The starting design was a nanobody that lay across a largely helical face of a DUF4254 domain-containing protein from Nocardia. All structures and binding effects described here were computed, and none was tested experimentally.

Target sequence: MRAAPTKGVQYSPCTGGGNRVNGSLPTRSQVLRACRGEDTDDHPLLRAVRELTALHEHRLSTPHESACHIDEYRAREVRDIDRWVTAHLPVAHGGAYVHTETLGAILDRLARLTASAYASLAGESDWELWFAWERLAELAVGYEDLITELSAGRRRLPSGC

Starting nanobody: QVQLQESGGGLVQAGGSLRLSCAASRSLSDFSYINWYRQPPGMQRELVATIFTRGFTLYADSVKGRFTISRDRARNTVYLQMNSLKPEDTGVYYCNARANFPFGKPPQSYWGQGTQVTVSS

The two are predicted to dock like this:
């Protein structure tokens, strides 16, 4: 099984196919580092994940009427993820199973759980931190399994809005 | 060990303009987002504007259309351009930077010492 195509995606071509130098899906480790705000490789999905985490964290730390503007920016990042995914994923097998969520929705949830886990560090509760970490770890494994299946063509994503 | 230094405050007549600066001792890329807060006399500190790493901005309704947050990454500086100032904009303005974990620490919030803005009628 090869990584996703690195250029010239047949699926959704536009002009200028050379701009897609990072054609494979980021690994679980890369995604988790981006969620923590670490300066990572210049992959479009990693930049989006880092921003989603910042948006979720800001929402927690200033919880008032600005939340709808934050949610508008989140939705834009989610749509950008799903657009990138549509343009770069390999063609699925004819019998491929359709996954229940878009990749943008999954990465947004990883970002939200990360922001929540770090908020729990300020509370210094070992129990709350442990729960937050476990939920994050479970979703991160699910992401890893999904990208393996997507790369193999055994699974496809639902049509996003 | 992160230092934020605000400058550019002062006395201005209503309708006037000021530009505040917040110089950071670290690269702006070390922060998830940077805020301007203000504390009007005798009131609680309130959020004024935010700029995120990718350039998304948020504004309080009371300043929308009059204030613009921006940055110069090369100078590690964030700006607040304040136009059409009103007496109710009077207060101490604080720069606030929020970091997620590039330093191996829990989320950190860093504050400057503030700069006074006084808008006379």
């Amino acid at each position: 099984m090869r990584a996703a195509p690195t250029k010239g995606v047949q699926y959704s071509p536009c002009t200028g196919g050379g701009n897609r130098v990072n054609g494979s899906l980021p690994t679980r480790s890369q995604v988790l580092r981006a969620c923590r705000g670490e300066d990572t490789d210049d992959h479009p999905l990693l930049r989006a994940v880092r921003e989603l985490t910042a948006l979720h964290e800001h929402r927690l730390s200033t919880p008032h009427e600005s939340a709808c503007h934050i949610d508008e920016y989140r939705a834009r990042e989610v749509r950008d993820i799903d657009r990138w995914v549509t343009a770069h994923l390999p063609v699925a097998h004819g019998g491929a199973y359709v996954h229940t969520e878009t990749l943008g929705a999954i990465l947004d949830r990883l970002a939200r759980l990360t922001a929540s886990a770090y908020a729990s560090l300020a509370g210094e509760s070992d129990w709350e931190l442990w729960f937050a970490w476990e939920r994050l770890a479970e979703l991160a494994v699910g992401y890893e399994d999904l990208i393996t299946e997507l790369s193999a063509g055994r699974r496809r994503l639902p049509s996003g809005c | 060990q992160v230092q934020l230094q605000e400058s550019g405050g002062g006395l201005v007549q209503a309708g006037g303009s000021l530009r505040l600066s917040c110089a950071a001792s670290r690269s702006l890329s070390d922060f998830s987002y940077i805020n301007w807060y203000r504390q009007p006399p005798g009131m609680q500190r309130e959020l004024v504007a935010t700029i995120f790493t990718r350039g998304f901005t948020l504004y309080a309704d009371s300043v929308k259309g009059r204030f613009t947050i921006s940055r110069d990454r090369a100078r590690n500086t964030v700006y607040l351009q304040m136009n059409s100032l009103k007496p109710e904009d009077t207060g101490v303005y604080y720069c606030n930077a929020r970091a997620n974990f590039p330093f191996g620490k829990p989320p950190q919030s860093y504050w400057g010492q503030g700069t006074q803005v006084t808008v006379s009628s």

Residues are numbered sequentially along each chain, not by an antibody scheme. At the centre of the interface, binder Y33, N35, T50 and F52 surrounded target H58, while binder Y33 and R98 engaged target E57. CDR2 extended over target E51, Y73 and E77, and CDR3 reached target Y118 and L121. This design was the first template, the running best from which each candidate was made and against which it was compared.

## Y33F and L58F

Binder Y33 lay against target E57 and H58 and hydrogen-bonded to E57, while binder L58 touched target H69 and I70. With both changed to phenylalanine, the variant's predicted affinity for the target decreased sharply. No reliable bound arrangement emerged, so the loss could not be traced to a contact or assigned to either mutation.

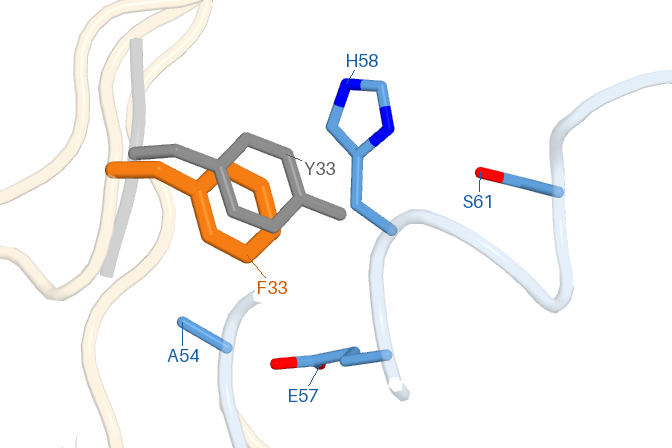
Y33F is shown with the old side chain in gray, the new one in orange, and target A54, E57, H58 and S61 in blue. The close-ups each come from a single predicted structure, whose polar contacts are dashed; some don't hold up in repeat predictions, and the text doesn't count them.

## R98Y

In CDR3, R98 rested against target E57 and formed a salt bridge with it. Owing to R98Y, the modelled complex weakened greatly, and the nanobody could not be placed with confidence. Tyrosine carries no positive charge, so losing the ion pair was a plausible cause.

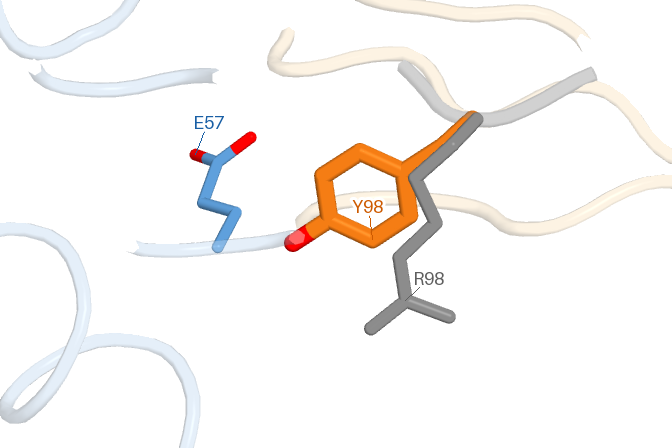
R98Y is shown beside target E57.

## F52L

The ring of binder F52 covered target A54, L55 and H58. Predicted affinity following F52L turned out far lower, and the model gave no dependable binding geometry. Leucine is hydrophobic but smaller and not flat, which suggested that this patch needed more than nonpolar character alone.

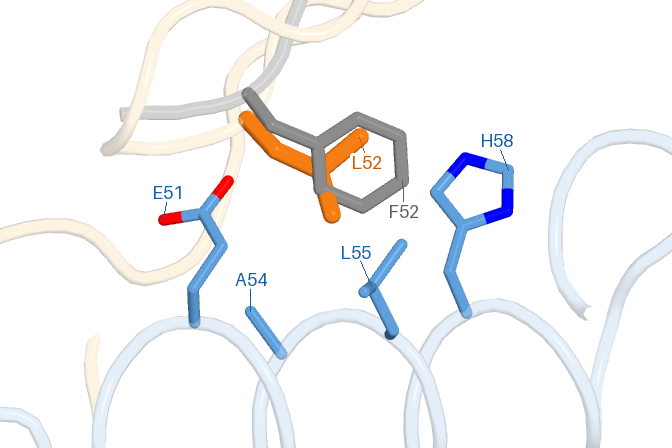
F52L is shown with target E51, A54, L55 and H58.

## Y33F

This candidate removed only the hydroxyl of binder Y33, its hydrogen-bonding link to target E57. The Y33F variant's computed affinity decreased. The ring still met target E57 and H58, pointing to the missing hydrogen bond as the likely cost. The drop was smaller than for Y33F with L58F, implying that L58F had added harm in that pair.

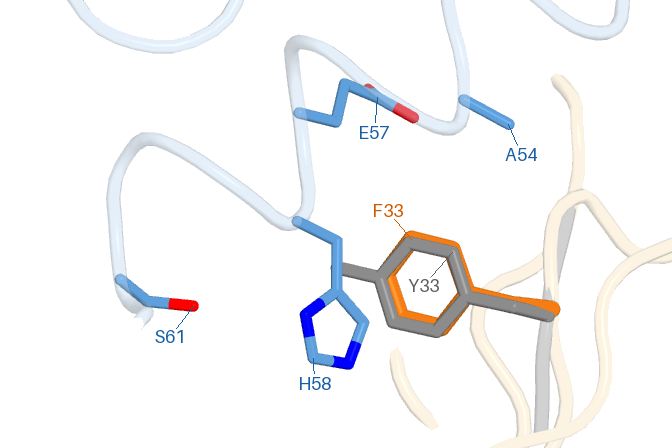
Y33F is shown with target A54, E57, H58 and S61.

## F52H and L58I

These CDR2 mutations replaced F52, which sat on target A54, L55 and H58, and L58, which sat on target H69 and I70. With the two together, the complex was predicted to weaken severely. No trustworthy placement was obtained. The smaller, more polar histidine ring may have suited the patch poorly, but its effect could not be separated from that of isoleucine's altered branching.

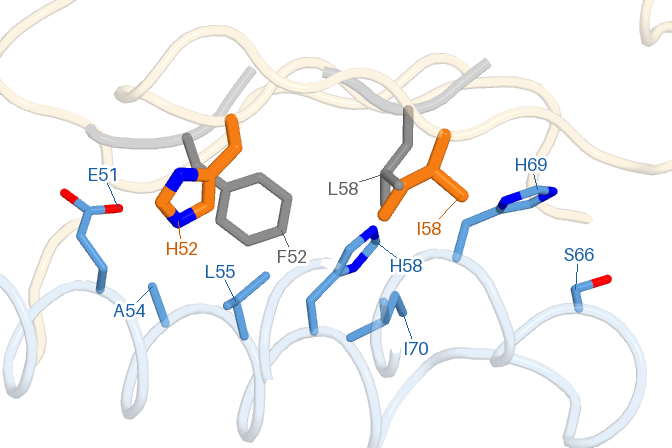
F52H and L58I are shown with target residues including A54, L55, H58, H69 and I70.

## S32R

In CDR1, S32 only grazed target A54. Modelled affinity following S32R turned out higher, and this candidate became the template.

The arginine lay along target T53 and A54, formed a salt bridge with target E57, and hydrogen-bonded to the backbone of target C35 and R36. Elsewhere, binder Y33 gained contact with target A54, binder T53 bonded to target R50, and binder F101 reached target T114. A long, positive side chain probably helped by spanning a gap that serine could not and pairing with the acidic residue across it.

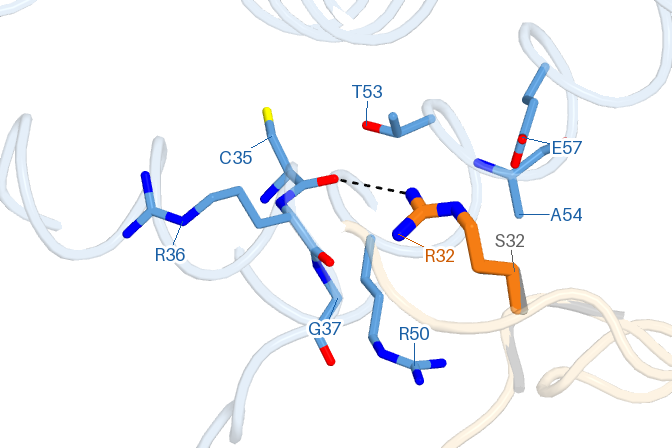
S32R is shown with target C35, R36, G37, R50, T53, A54 and E57.

## F101E

In the S32R template, binder F101 touched target R36, T53, E57, T114, A115 and Y118, and shared a main-chain hydrogen bond with R36. The F101E variant's predicted affinity was roughly maintained, and the mutation was not carried forward.

The glutamate merely brushed target E38, and the binder lost hydrogen bonds to target R50 and G37. However, the backbone of binder G104 bonded to target E38, and binder P106 settled against target Y118. This rearrangement may have offset the losses, although the contacts did not fully explain the tolerance.

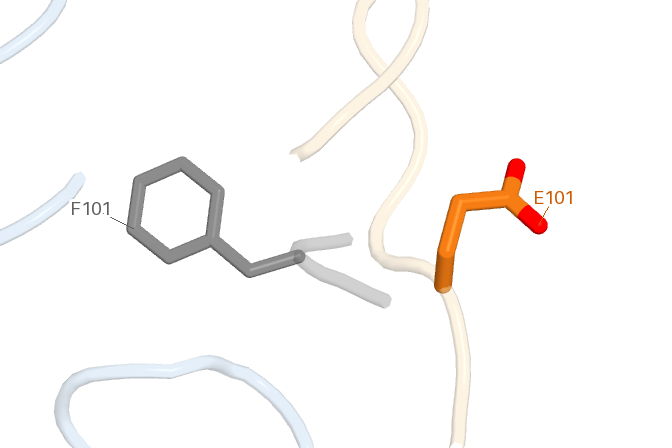
F101E is shown with the previous binder superimposed on the new pose.

## S29A and F31L

Binder S29 and F31 both hydrogen-bonded to target R50 through their backbones. After S29A and F31L, the modelled complex stayed about as stable as before, and the template was retained. A29 kept its bond, whereas L31 made only glancing contact and binder T53 lost its bond to R50. Neither original side chain appeared essential, as is reasonable for contacts made by the main chain.

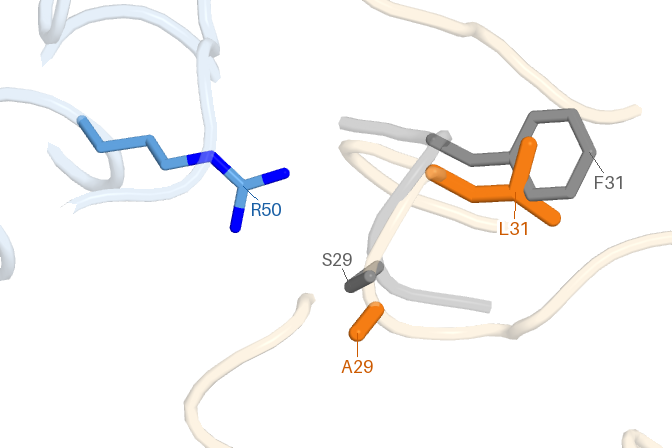
S29A and F31L are shown near target R50.

## F56L and R98K

Binder F56 spread over target E51, L55, Y73 and E77, and binder R98 paired with target E57. Computed affinity following F56L and R98K turned out much lower.

L56 retained only target Y73, K98 scarcely reached target E57, and the backbone bond from binder R54 to target E51 disappeared. Each mutation preserved the general chemistry but reduced the side chain's size, so lost reach was a likely explanation, though neither was tested alone.

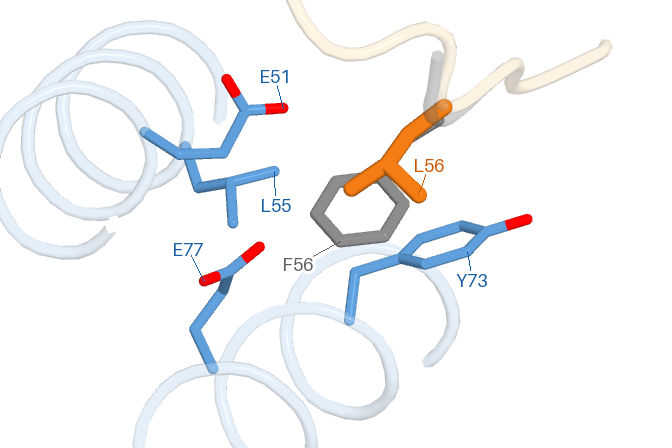
F56L is shown with target E51, L55, Y73 and E77.

## Y33W

In the current template, binder Y33 contacted target A54 and H58 and no longer bonded to E57. The Y33W variant's expected affinity decreased. Tryptophan kept those contacts and added target E57, but binder T53 lost its bond to target R50 and binder P106 left target A122. The larger ring may have displaced the nanobody enough to loosen other parts of the interface.

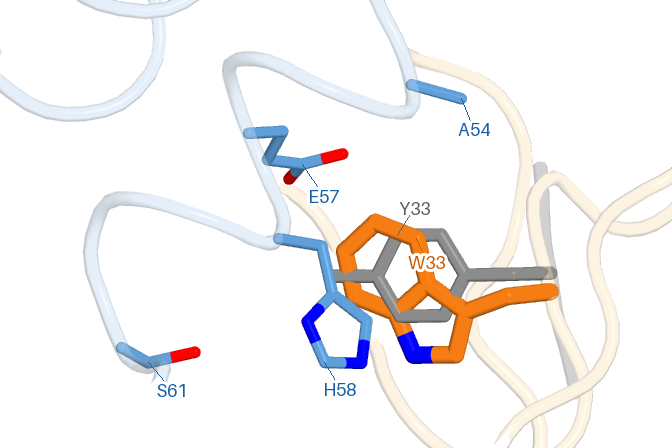
Y33W is shown with target A54, E57, H58 and S61.

## F52V

Valine replaced the binder F52 ring that lay over target A54, L55 and H58. Owing to F52V, the complex was predicted to weaken greatly, and no convincing bound structure resulted. Together with F52L, this suggested that smaller aliphatic side chains could not reproduce the broad surface of phenylalanine.

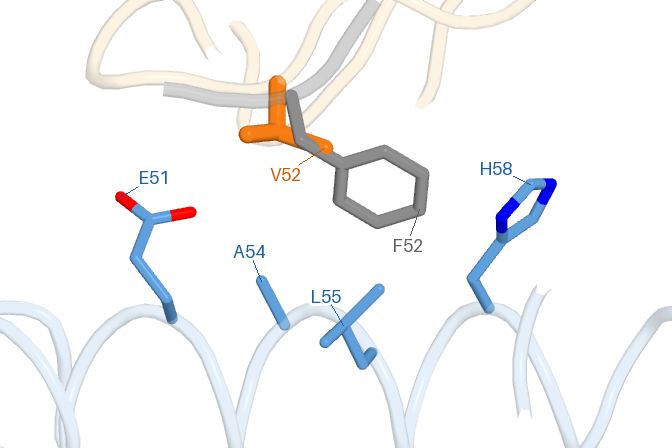
F52V is shown with target E51, A54, L55 and H58.

## R54A and G55N

Binder R54 formed a salt bridge with target E77 and held target E51 through packing and a backbone hydrogen bond, but also lay near the like charge of target R47. Binder G55 only skimmed E51. Predicted affinity following R54A and G55N turned out lower.

A54 in the binder kept the E51 interactions without the salt bridge, N55 found no stable partner, and F56 lost contact with target E51. The ion pair may have been worth more than relief from repulsion, or replacing glycine may have strained the turn. The paired mutations left this unresolved.

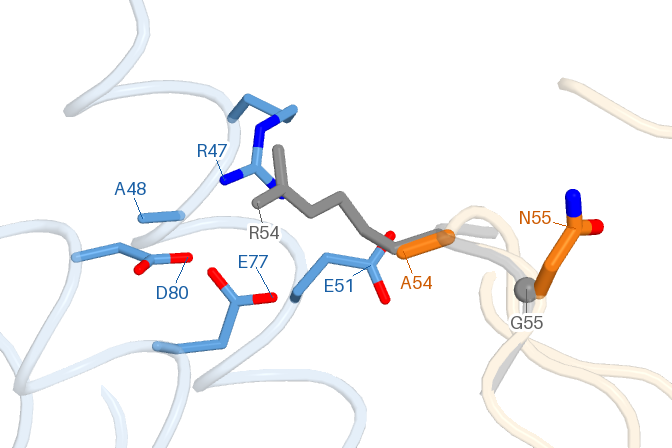
R54A and G55N are shown with target R47, A48, E51, E77 and D80.

## F31Y

This mutation added a hydroxyl to binder F31, whose backbone bonded to target R50. The F31Y variant's modelled affinity was essentially maintained, and the template stood. Y31 made only marginal contact with R50, while binder R54 gained packing against target E77 and binder R98 lost packing against target E57. As with leucine earlier, the side chain at this position seemed to matter little.

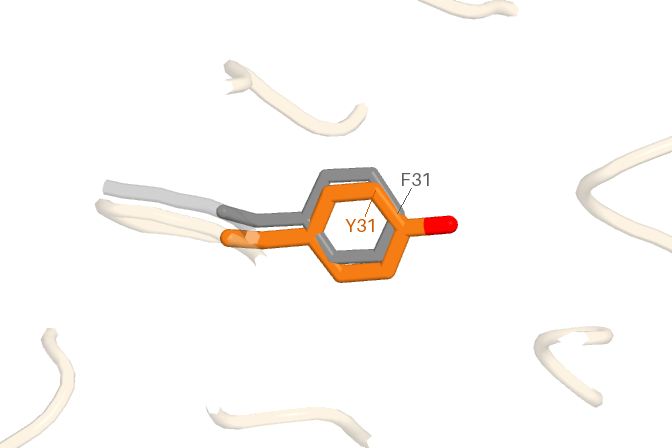
F31Y is shown with no target residue near enough to be drawn.

## P102A and K105T

In CDR3, the backbone of P102 hydrogen-bonded to target Y118, and K105 lightly touched target Y118 and L121. Owing to P102A and K105T, the modelled complex strengthened, and both joined S32R in the template.

A102 only brushed Y118, and T105 remained as peripheral as the lysine had been. Binder P107 gained contact with target A119, while binder F101 lost target T53. These contacts did not clearly explain the gain. Removing a proline may have let the loop settle differently, but neither mutation could be credited alone.

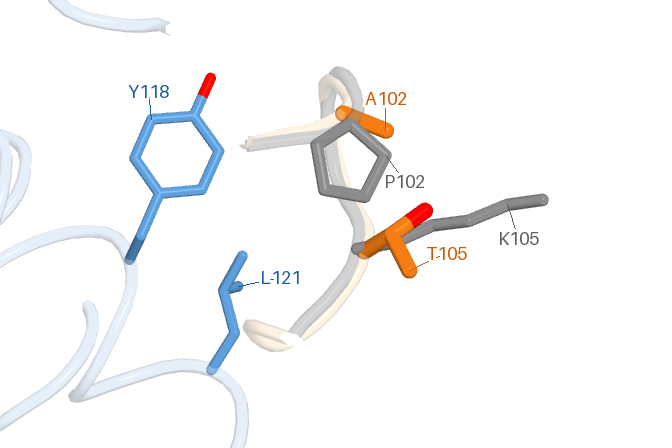
P102A and K105T are shown with target Y118 and L121.

## R32S and F56Y

Binder R32, which lay on target T53 and A54 and paired with E57, reverted to serine. Binder F56, over target E51, L55, Y73 and E77, became tyrosine. Predicted affinity following both mutations turned out about unchanged, and neither was adopted.

S32 lost the salt bridge and hardly met target A54, while Y56 preserved the ring's contacts and added a hydrogen bond to target E77. The new bond may have compensated for the missing arginine, but F56Y was not examined alone.

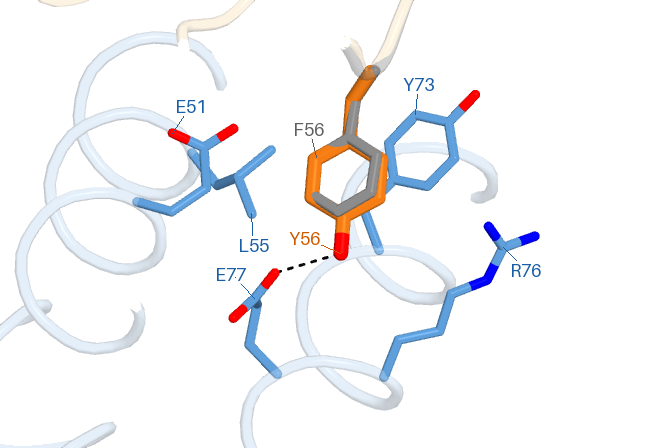
F56Y is shown with target E51, L55, Y73, R76 and E77.

## T57F and P106H

Binder T57 bonded through its backbone to target Y73, and binder P106 rested on target L121 and A122. With T57F and P106H, the variant's computed affinity decreased steeply.

F57 kept the backbone bond, but H106 had no persistent contact, and binder S29 and T53 lost their bonds to target R50. Losing the proline's compact fit on a nonpolar patch was a plausible cause, although the bulk of F57 could also have contributed.

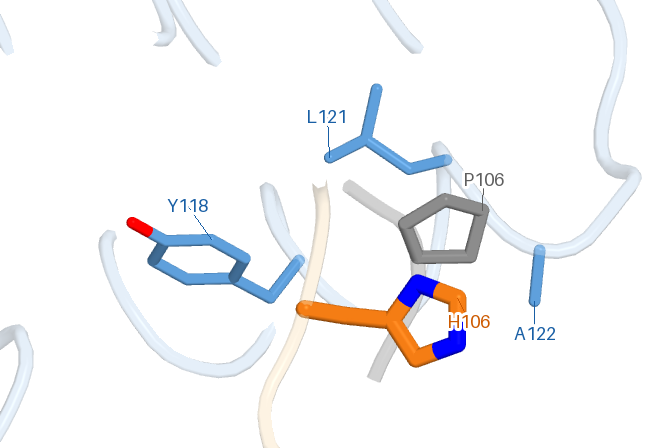
P106H is shown with target Y118, L121 and A122.

## The final design and the target's preferences

The best design carried S32R, P102A and K105T, and was predicted to bind far better than the starting nanobody.

Final nanobody: QVQLQESGGGLVQAGGSLRLSCAASRSLSDFRYINWYRQPPGMQRELVATIFTRGFTLYADSVKGRFTISRDRARNTVYLQMNSLKPEDTGVYYCNARANFAFGTPPQSYWGQGTQVTVSS

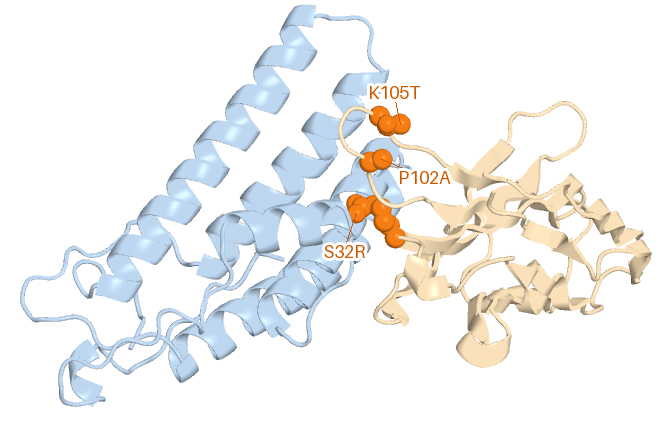
The final complex is shown with the target in pale blue, the binder in pale orange, and the side chains that differ from the start as orange spheres.

The predictions favored an aromatic core over target A54, L55 and H58, flanked by arginines facing acidic residues. In the binder, the core meant phenylalanine at 52 and tyrosine at 33, with N35 and T50 hydrogen-bonding to target H58, although these last positions were never varied. Phenylalanine or tyrosine at binder position 56 covered the adjoining surface around target Y73 and E77. Arginines at binder positions 32 and 98 matched target E57, and binder R54 matched target E77. In CDR3, the favored arrangement combined A102 and T105 with P106 and P107 lying on the target helix from Y118 to A122.

Binder positions 29, 31 and 101 tolerated the substitutions tried, without predicted benefit. The models disfavored smaller aliphatic residues at binder position 52, phenylalanine or tryptophan at 33, and tyrosine at 98. On the less direct evidence of paired mutations, they also argued against shortening binder F56 and R98, altering the R54–G55 turn, replacing L58, or adding bulk at T57 and P106.